Q: The target is a bacterial immunity protein: MDFKRAIAVALENAKELLPGAKEFTLEGAIIADSNYEITLSYYLTGANPLELPDENGPGSNLFKLAKIMGTRKEYKIFIVGKTHFEFKGFKAYKEK

The starting antibody Fv, numbered sequentially along each chain, is: VH: QVQLQESGPGLVAPSQSLSITCTVSGFSLTDYTVNWVRQPPGKGLEWLGMIDPLGDTDYNSALKSRLSISKDNSKSQVFLKMNSLHTDDTARYYCARTLFNGLGYWGQGTTVTVSS VL: DIVLTQSPASLSASVGETVTITCRASGNIDDVLAWYQQKQGKSPQLLVYYAKTLEDGVPSRFSGSGSGTQYSLKINSLQPDDFGSYYCQHASPVSTFGGGTKLEIK

The two are predicted to dock like this:
Amino acid sequence: MDFKRAIAVALENAKELLPGAKEFTLEGAIIADSNYEITLSYYLTGANPLELPDENGPGSNLFKLAKIMGTRKEYKIFIVGKTHFEFKGFKAYKEK
Amino acid sequence: QVQLQESGPGLVAPSQSLSITCTVSGFSLTDYTVNWVRQPPGKGLEWLGMIDPLGDTDYNSALKSRLSISKDNSKSQVFLKMNSLHTDDTARYYCARTLFNGLGYWGQGTTVTVSS
Amino acid sequence: DIVLTQSPASLSASVGETVTITCRASGNIDDVLAWYQQKQGKSPQLLVYYAKTLEDGVPSRFSGSGSGTQYSLKINSLQPDDFGSYYCQHASPVSTFGGGTKLEIK
């Protein structure tokens, strides 16, 4: 059983896939089906860019507010194969 | 920009120890795994070992008794030590950073010659 | 430990041809396989990871395929810049390289 190796793989790939995320924290580590499931939390800043109004168009004050919104915390479950410690992707954290 | 650069002794006598330093920039050693790979003149690539973000190491099983990999996160340096050298250890030595399941970033390598 | 056997060991081809290099693993590696190109005097460069995914900037005439124990790298419409050595690698839990394939211009 090699949770440390699975955690290292999950952290490395999380940082590559989520370059804006900060302060990754281990929240859980289990084995489920032939995989390690590594739950990480991390912080992101700012609003969702897909919902931001045009910077200079209608709602420009809302755009400015969205840019200064505080940090949000997210959780994801990172999947690492048990046999080869291969990164397989991630899935949404259930219930939070 | 991600960069890795190897620095080694060039020439080493048989039975002595080899020490090579990999200096990295553009990423943190607490975030990424670094691997060591060598290539004898005119031959293929041989994986030597790795050190992961948490400091755990793995080694080529045929060479494990002679290898030691360590790092200093604050200096952005990874160290390779190989004991009991013989002429077959003559090679170009590379350090490389992982990118997913592969080695995405490589140093230029440093040549080490083991000769009397 | 996994052993990777590459074939052929060397290959001569003309510009414009299509070539295929194979890599056989001694056991199932579940697509945990990378391909590298190394031009003479240069460091290796990653072409393909996870058996089939092209690294950014790699031309689409390169493709990886296979599963289980049998994998291939295919180069369509060979260009002058494609000559050099090619290596497969299985990167977990212990990493190993195939013996290499030298691709030479005919």

A: All structures and binding effects here are model predictions, and experiments might show otherwise.

Q: Is light P93L predicted to enhance affinity, reduce it or leave it unchanged?

A: To enhance it. In CDR-L3, proline touches only the target's loop residue F85. Leucine keeps that contact and also reaches the target's helical R5, probably burying more nonpolar surface. This becomes the incumbent, the design to beat.

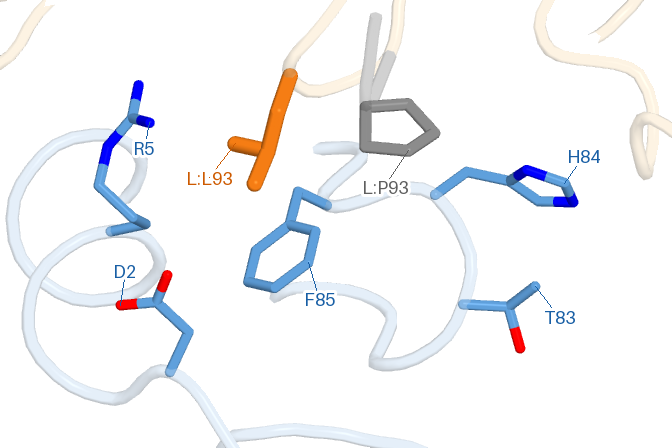
Light P93L near target R5 and F85, with the old side chain gray, the new one orange and target residues blue. Each close-up shows one of several predicted models, with close polar atoms joined by dashes; the text counts only contacts that most of the models share.

Q: Is heavy L54I likely to hurt the interaction?

A: Yes, the predicted loss is large. This CDR-H2 leucine lies against K4 and A8 on the target's helix, while isoleucine keeps only K4. Branching nearer the backbone seems to spoil the fit. Leucine stays.

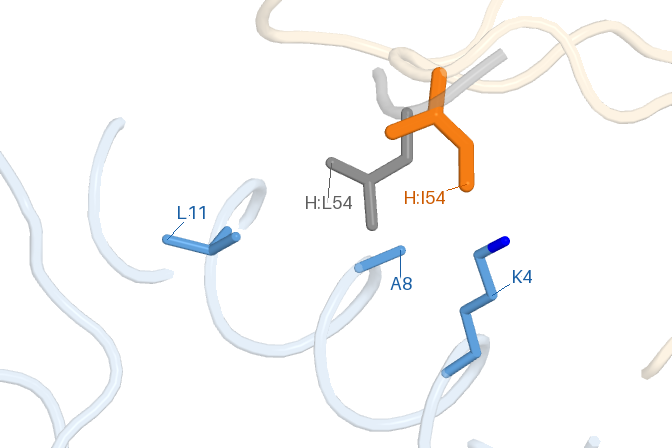
Heavy L54I with target K4, A8 and L11.

Q: Evaluate the effect of light I29R.

A: Predicted affinity falls sharply. The CDR-L1 isoleucine only grazes target H84, and the arginine variant cannot be placed reliably, so contacts offer no explanation. Isoleucine may support its own loop, and it is retained.

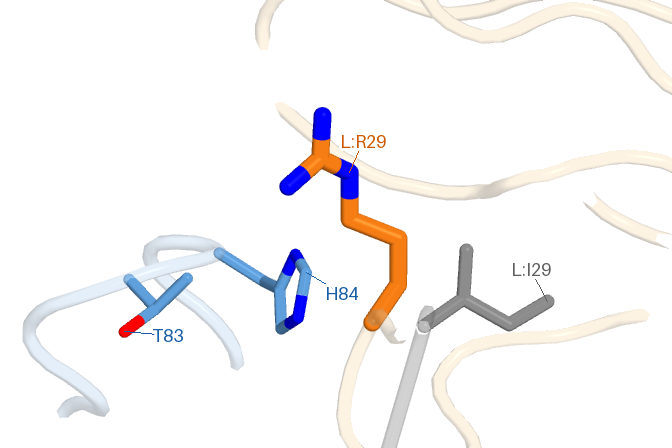
Light I29R, laid onto the earlier design's pose, with target T83 and H84.

Q: How would you categorise heavy L99V?

A: Affinity-neutral, by prediction. Leucine in CDR-H3 rests against target E16, which the shorter valine hardly reaches. That contact apparently contributes little, and the incumbent stands.

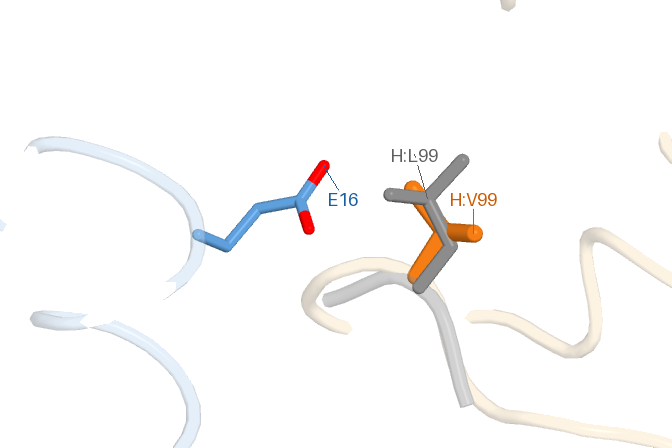
Heavy L99V beside target E16.

Q: Would heavy D31E together with light H90Q weaken binding?

A: Yes, greatly, in the prediction. Heavy D31 in CDR-H1 forms a salt bridge with target K15, and light H90 in CDR-L3 lies against target H84. The variant's pose is too uncertain to show what replaces these contacts or which mutation is responsible. Neither is kept.

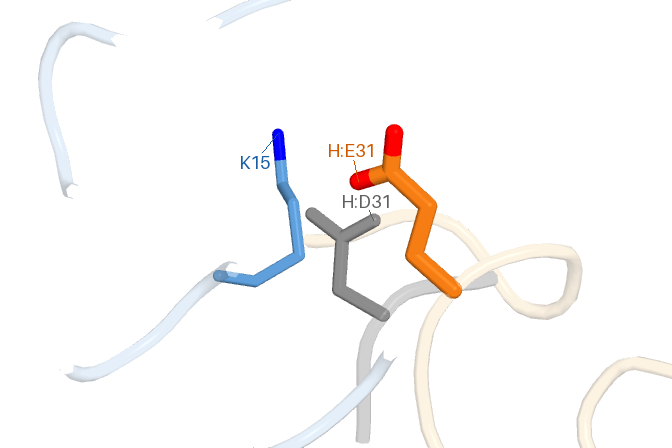
Heavy D31E beside target K15.

Q: What do heavy Y32R and heavy D56L do to affinity?

A: Predicted affinity increases. In CDR-H1, arginine turns tyrosine's hydrogen bond to target E16 into a salt bridge, stays against E12 and adds contact with K15. In CDR-H2, leucine gives up aspartate's salt bridge to target K4 but still lies along K4 and R5, whose long stems can suit a nonpolar neighbour. Heavy T57 gains a backbone hydrogen bond to R5, while heavy D52 loses its salt bridge there. Both mutations join the incumbent, though this step cannot divide the credit.

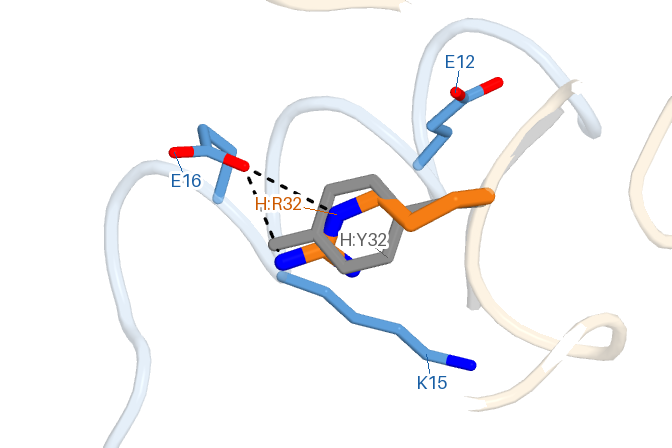
Heavy Y32R with target E12, K15 and E16.

Q: Where does heavy F100N fall: enhancing, reducing or neutral?

A: Strongly reducing, as modelled. The CDR-H3 ring covers target E16 and L17, whereas asparagine merely brushes N13. Heavy N101 picks up contact with target E86, but that seems a poor exchange for a large hydrophobic surface. Phenylalanine stays.

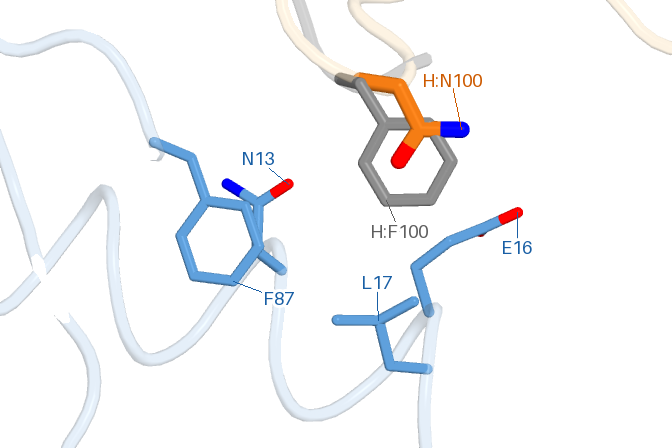
Heavy F100N with target N13, E16, L17 and F87.

Q: Are heavy P53F and light L93V together likely to hurt?

A: Yes, predicted binding weakens. In CDR-H2, proline scarcely meets target E12, while phenylalanine contacts A8, L11 and E12. Light V93 still touches target R5 and F85, but heavy T57 loses its hydrogen bond to R5. Added contact does not guarantee a gain, and either mutation could be at fault. Both are dropped.

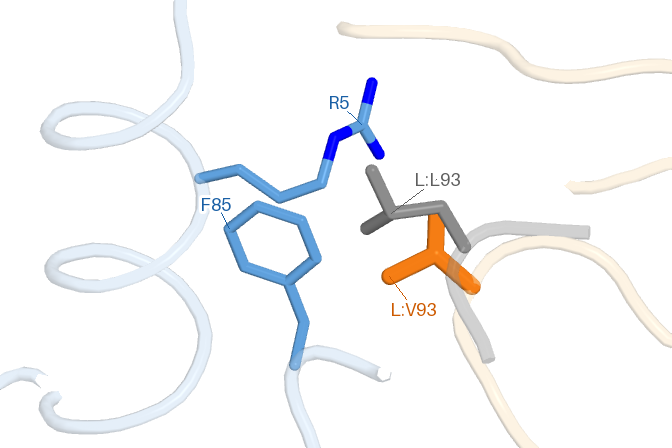
Light L93V with target R5 and F85.

Q: Evaluate reverting both heavy R32Y and light L93P.

A: Computed affinity decreases. Tyrosine trades the salt bridge with target E16 for a hydrogen bond and leaves K15, while proline no longer reaches target R5. Heavy D52 regains its bridge to R5, but hydrogen bonds from heavy T57 to R5 and light S92 to target H84 disappear. This fits the earlier benefit of light L93 without isolating either reversal. The incumbent holds.

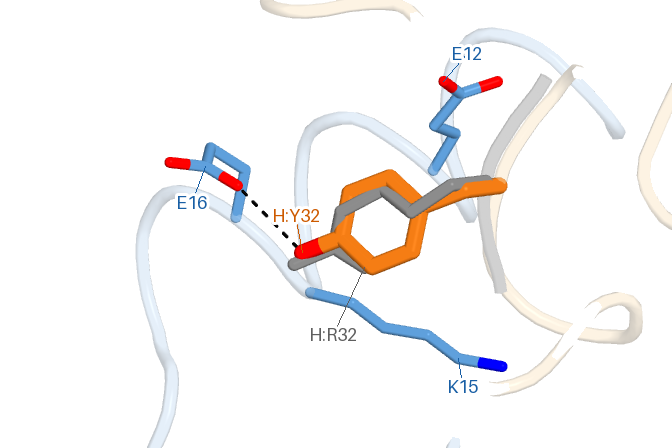
Heavy R32Y with target E12, K15 and E16.

Q: Which category fits light H90T?

A: Affinity-reducing, by a wide predicted margin. Histidine sits against target H84, while threonine makes no lasting contact. Hydrogen bonds from light D30 to H84 and heavy T57 to target R5 also vanish. The ring may help organise the site around H84, and it stays.

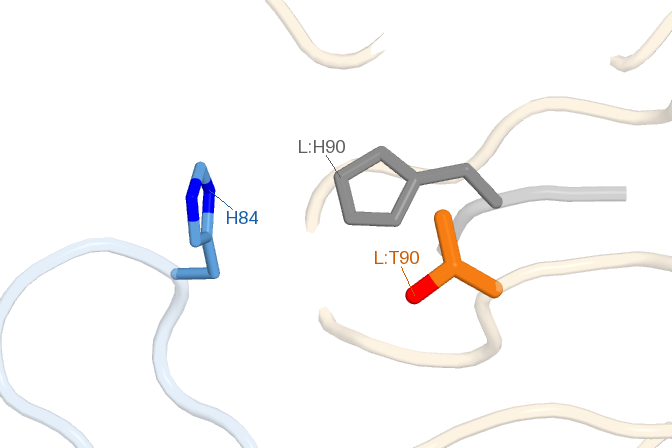
Light H90T beside target H84.

Q: Does light L93V alone harm the interaction?

A: Yes, it is expected to. Here valine keeps target F85 but misses R5, and heavy T57 again loses its bond to R5. Heavy D52 bridges to R5 and light Y50 meets target F87, but light D30 sits near the like-charged target E86. Valine touched R5 in the earlier pair, so leucine's advantage probably involves fit as well as reach. Leucine remains.

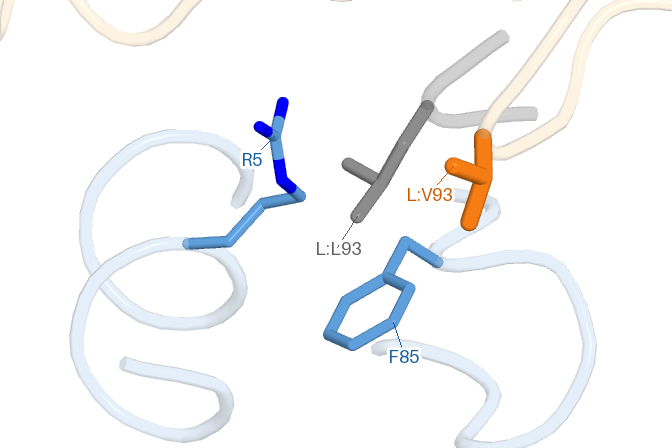
Light L93V with target R5 and F85.

Q: What is the effect of light D30L?

A: Predicted affinity drops. This CDR-L1 aspartate hydrogen-bonds to target H84. Leucine touches the ring but cannot make that bond, and light V32 loses its H84 contact too. A polar partner appears preferable, so aspartate is kept.

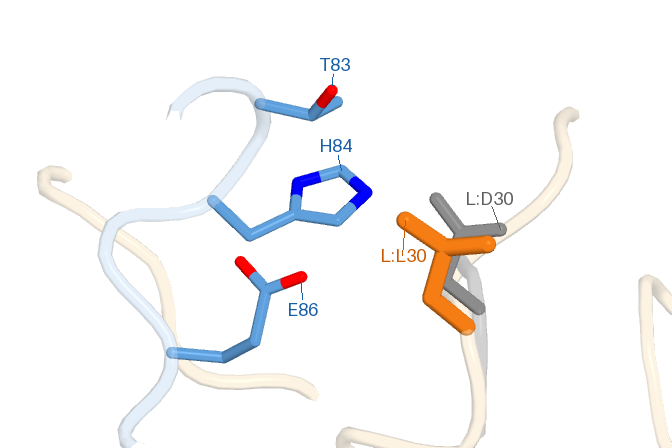
Light D30L with target T83, H84 and E86.

Q: Categorise light S92G.

A: Affinity-reducing, in the model. The CDR-L3 serine nestles against target H84 and hydrogen-bonds to its backbone, while glycine is left with only a faint contact. Lost surface and a looser loop could both contribute. Serine stays.

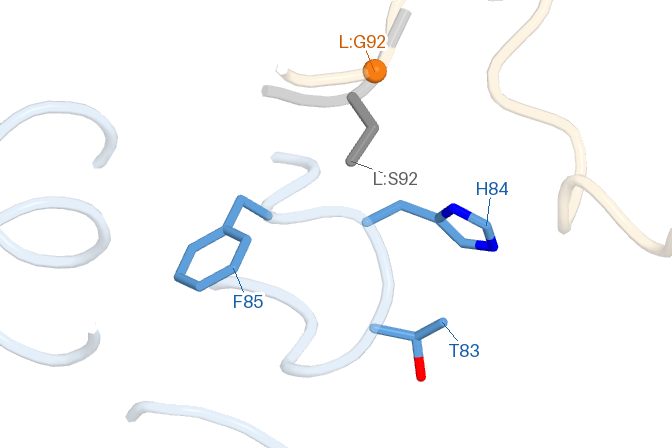
Light S92G with target T83, H84 and F85.

Q: Would heavy D31N with light L93Q damage binding?

A: Yes, according to the prediction. Asparagine reduces the salt bridge with target K15 to a hydrogen bond. Glutamine still meets target R5 and F85, but puts a polar amide beside an aromatic ring. Either could account for the loss, and neither carries forward.

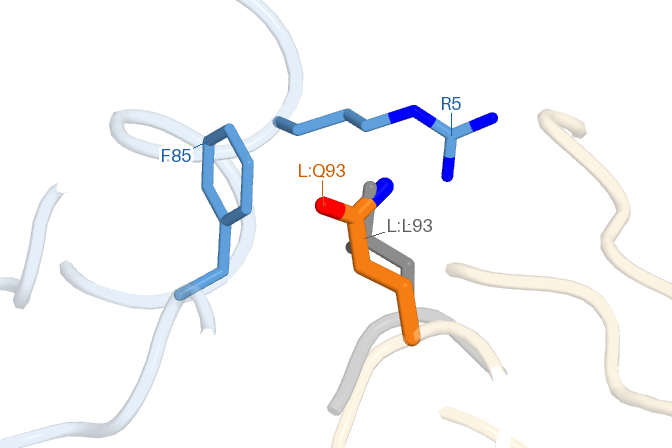
Light L93Q with target R5 and F85.

Q: Evaluate heavy T98R.

A: Modelled affinity rises. The CDR-H3 threonine hydrogen-bonds to target E12, and arginine forms a salt bridge instead. Heavy R32 loses its contact with E12, but the new charge pairing plausibly outweighs that on this acidic stretch of helix. This is the new incumbent.

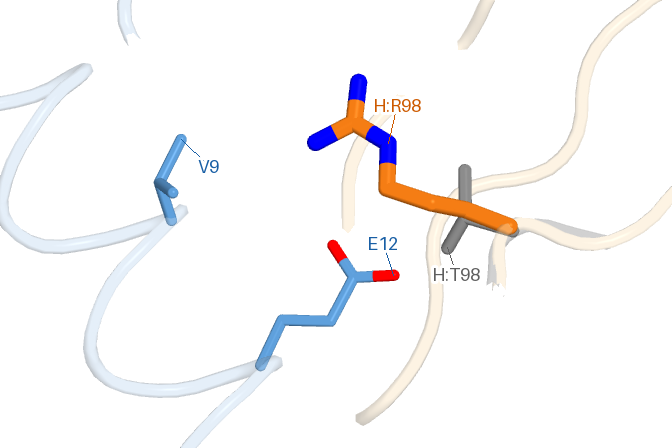
Heavy T98R with target V9 and E12.

Q: Is light S92P enhancing, reducing or neutral?

A: Neutral, by prediction. Proline gives up serine's contact and hydrogen bond with target H84 but settles against F85 and E86, while heavy N101 gains contact with target E86 and F87. Unlike glycine, it seems to replace what it loses. The incumbent keeps serine.

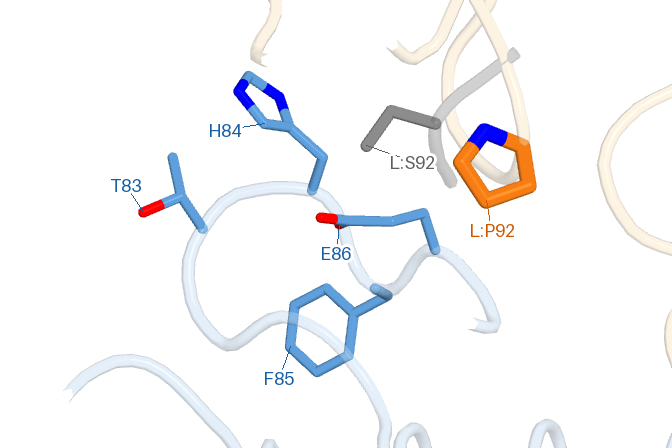
Light S92P with target T83, H84, F85 and E86.

Q: Is heavy D58E likely to hurt?

A: No, predicted binding stays about the same. Either acid at this CDR-H2 position bridges to target R5, and glutamate also lies against it. Heavy L56 gains contact with target M1, while light S92 sits less closely against target H84. Length appears unimportant with the charge preserved, and aspartate remains.

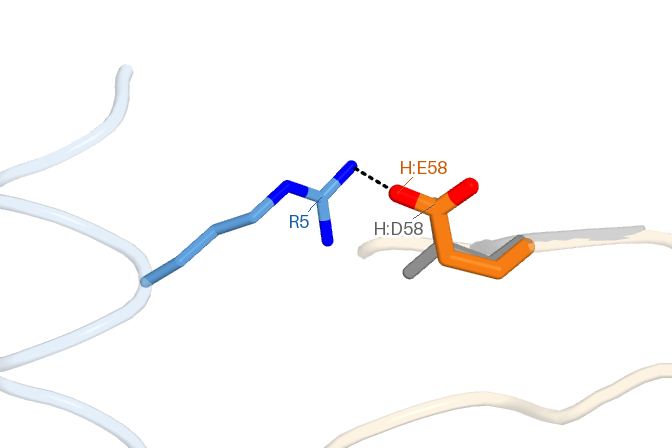
Heavy D58E beside target R5.

Q: What does heavy R32Y do on its own?

A: It has no discernible predicted effect. Arginine contacts target K15 and bridges to E16, whereas tyrosine contacts E12 and hydrogen-bonds to E16. With heavy R98 present, either serves, which cautions against crediting arginine for the earlier paired gain. The incumbent is unchanged.

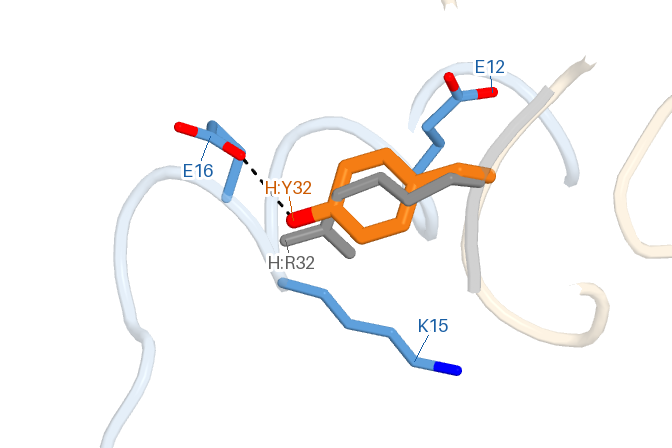
Heavy R32Y with target E12, K15 and E16.

Q: Which design is best overall?

A: The one carrying heavy Y32R, D56L and T98R with light P93L. It has a confidently modelled interface and is predicted to bind far better than the start: VH: QVQLQESGPGLVAPSQSLSITCTVSGFSLTDRTVNWVRQPPGKGLEWLGMIDPLGLTDYNSALKSRLSISKDNSKSQVFLKMNSLHTDDTARYYCARRLFNGLGYWGQGTTVTVSS VL: DIVLTQSPASLSASVGETVTITCRASGNIDDVLAWYQQKQGKSPQLLVYYAKTLEDGVPSRFSGSGSGTQYSLKINSLQPDDFGSYYCQHASLVSTFGGGTKLEIK

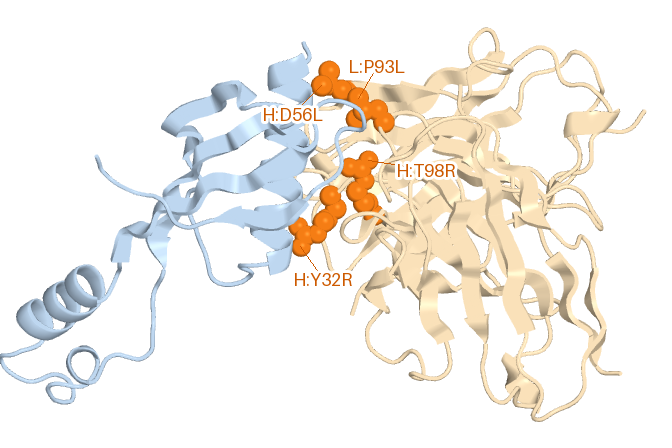
The final complex, with the target pale blue, the binder pale orange and side chains that differ from the start as orange spheres.

Q: What does this target want from a binder?

A: Along its helix, the predictions favor complementary charges. Arginines at heavy 98 and 97 pair with target E12 and E16, heavy D31 meets K15, and either acid at heavy 58 meets R5. Heavy 32 can offer E16 an arginine or a tyrosine.

They also favor well-fitted hydrophobic side chains: heavy L54 over target K4 and A8, heavy F100 against E16, L17 and F87, and light L93 between R5 and F85. Around target H84, they favor light H90, a hydrogen-bonding light D30, and serine or proline at light 92.

They disfavor isoleucine at heavy 54, a small polar residue at heavy 100, valine or proline at light 93, arginine at light 29, and stripping the contacts around target H84 without replacing them.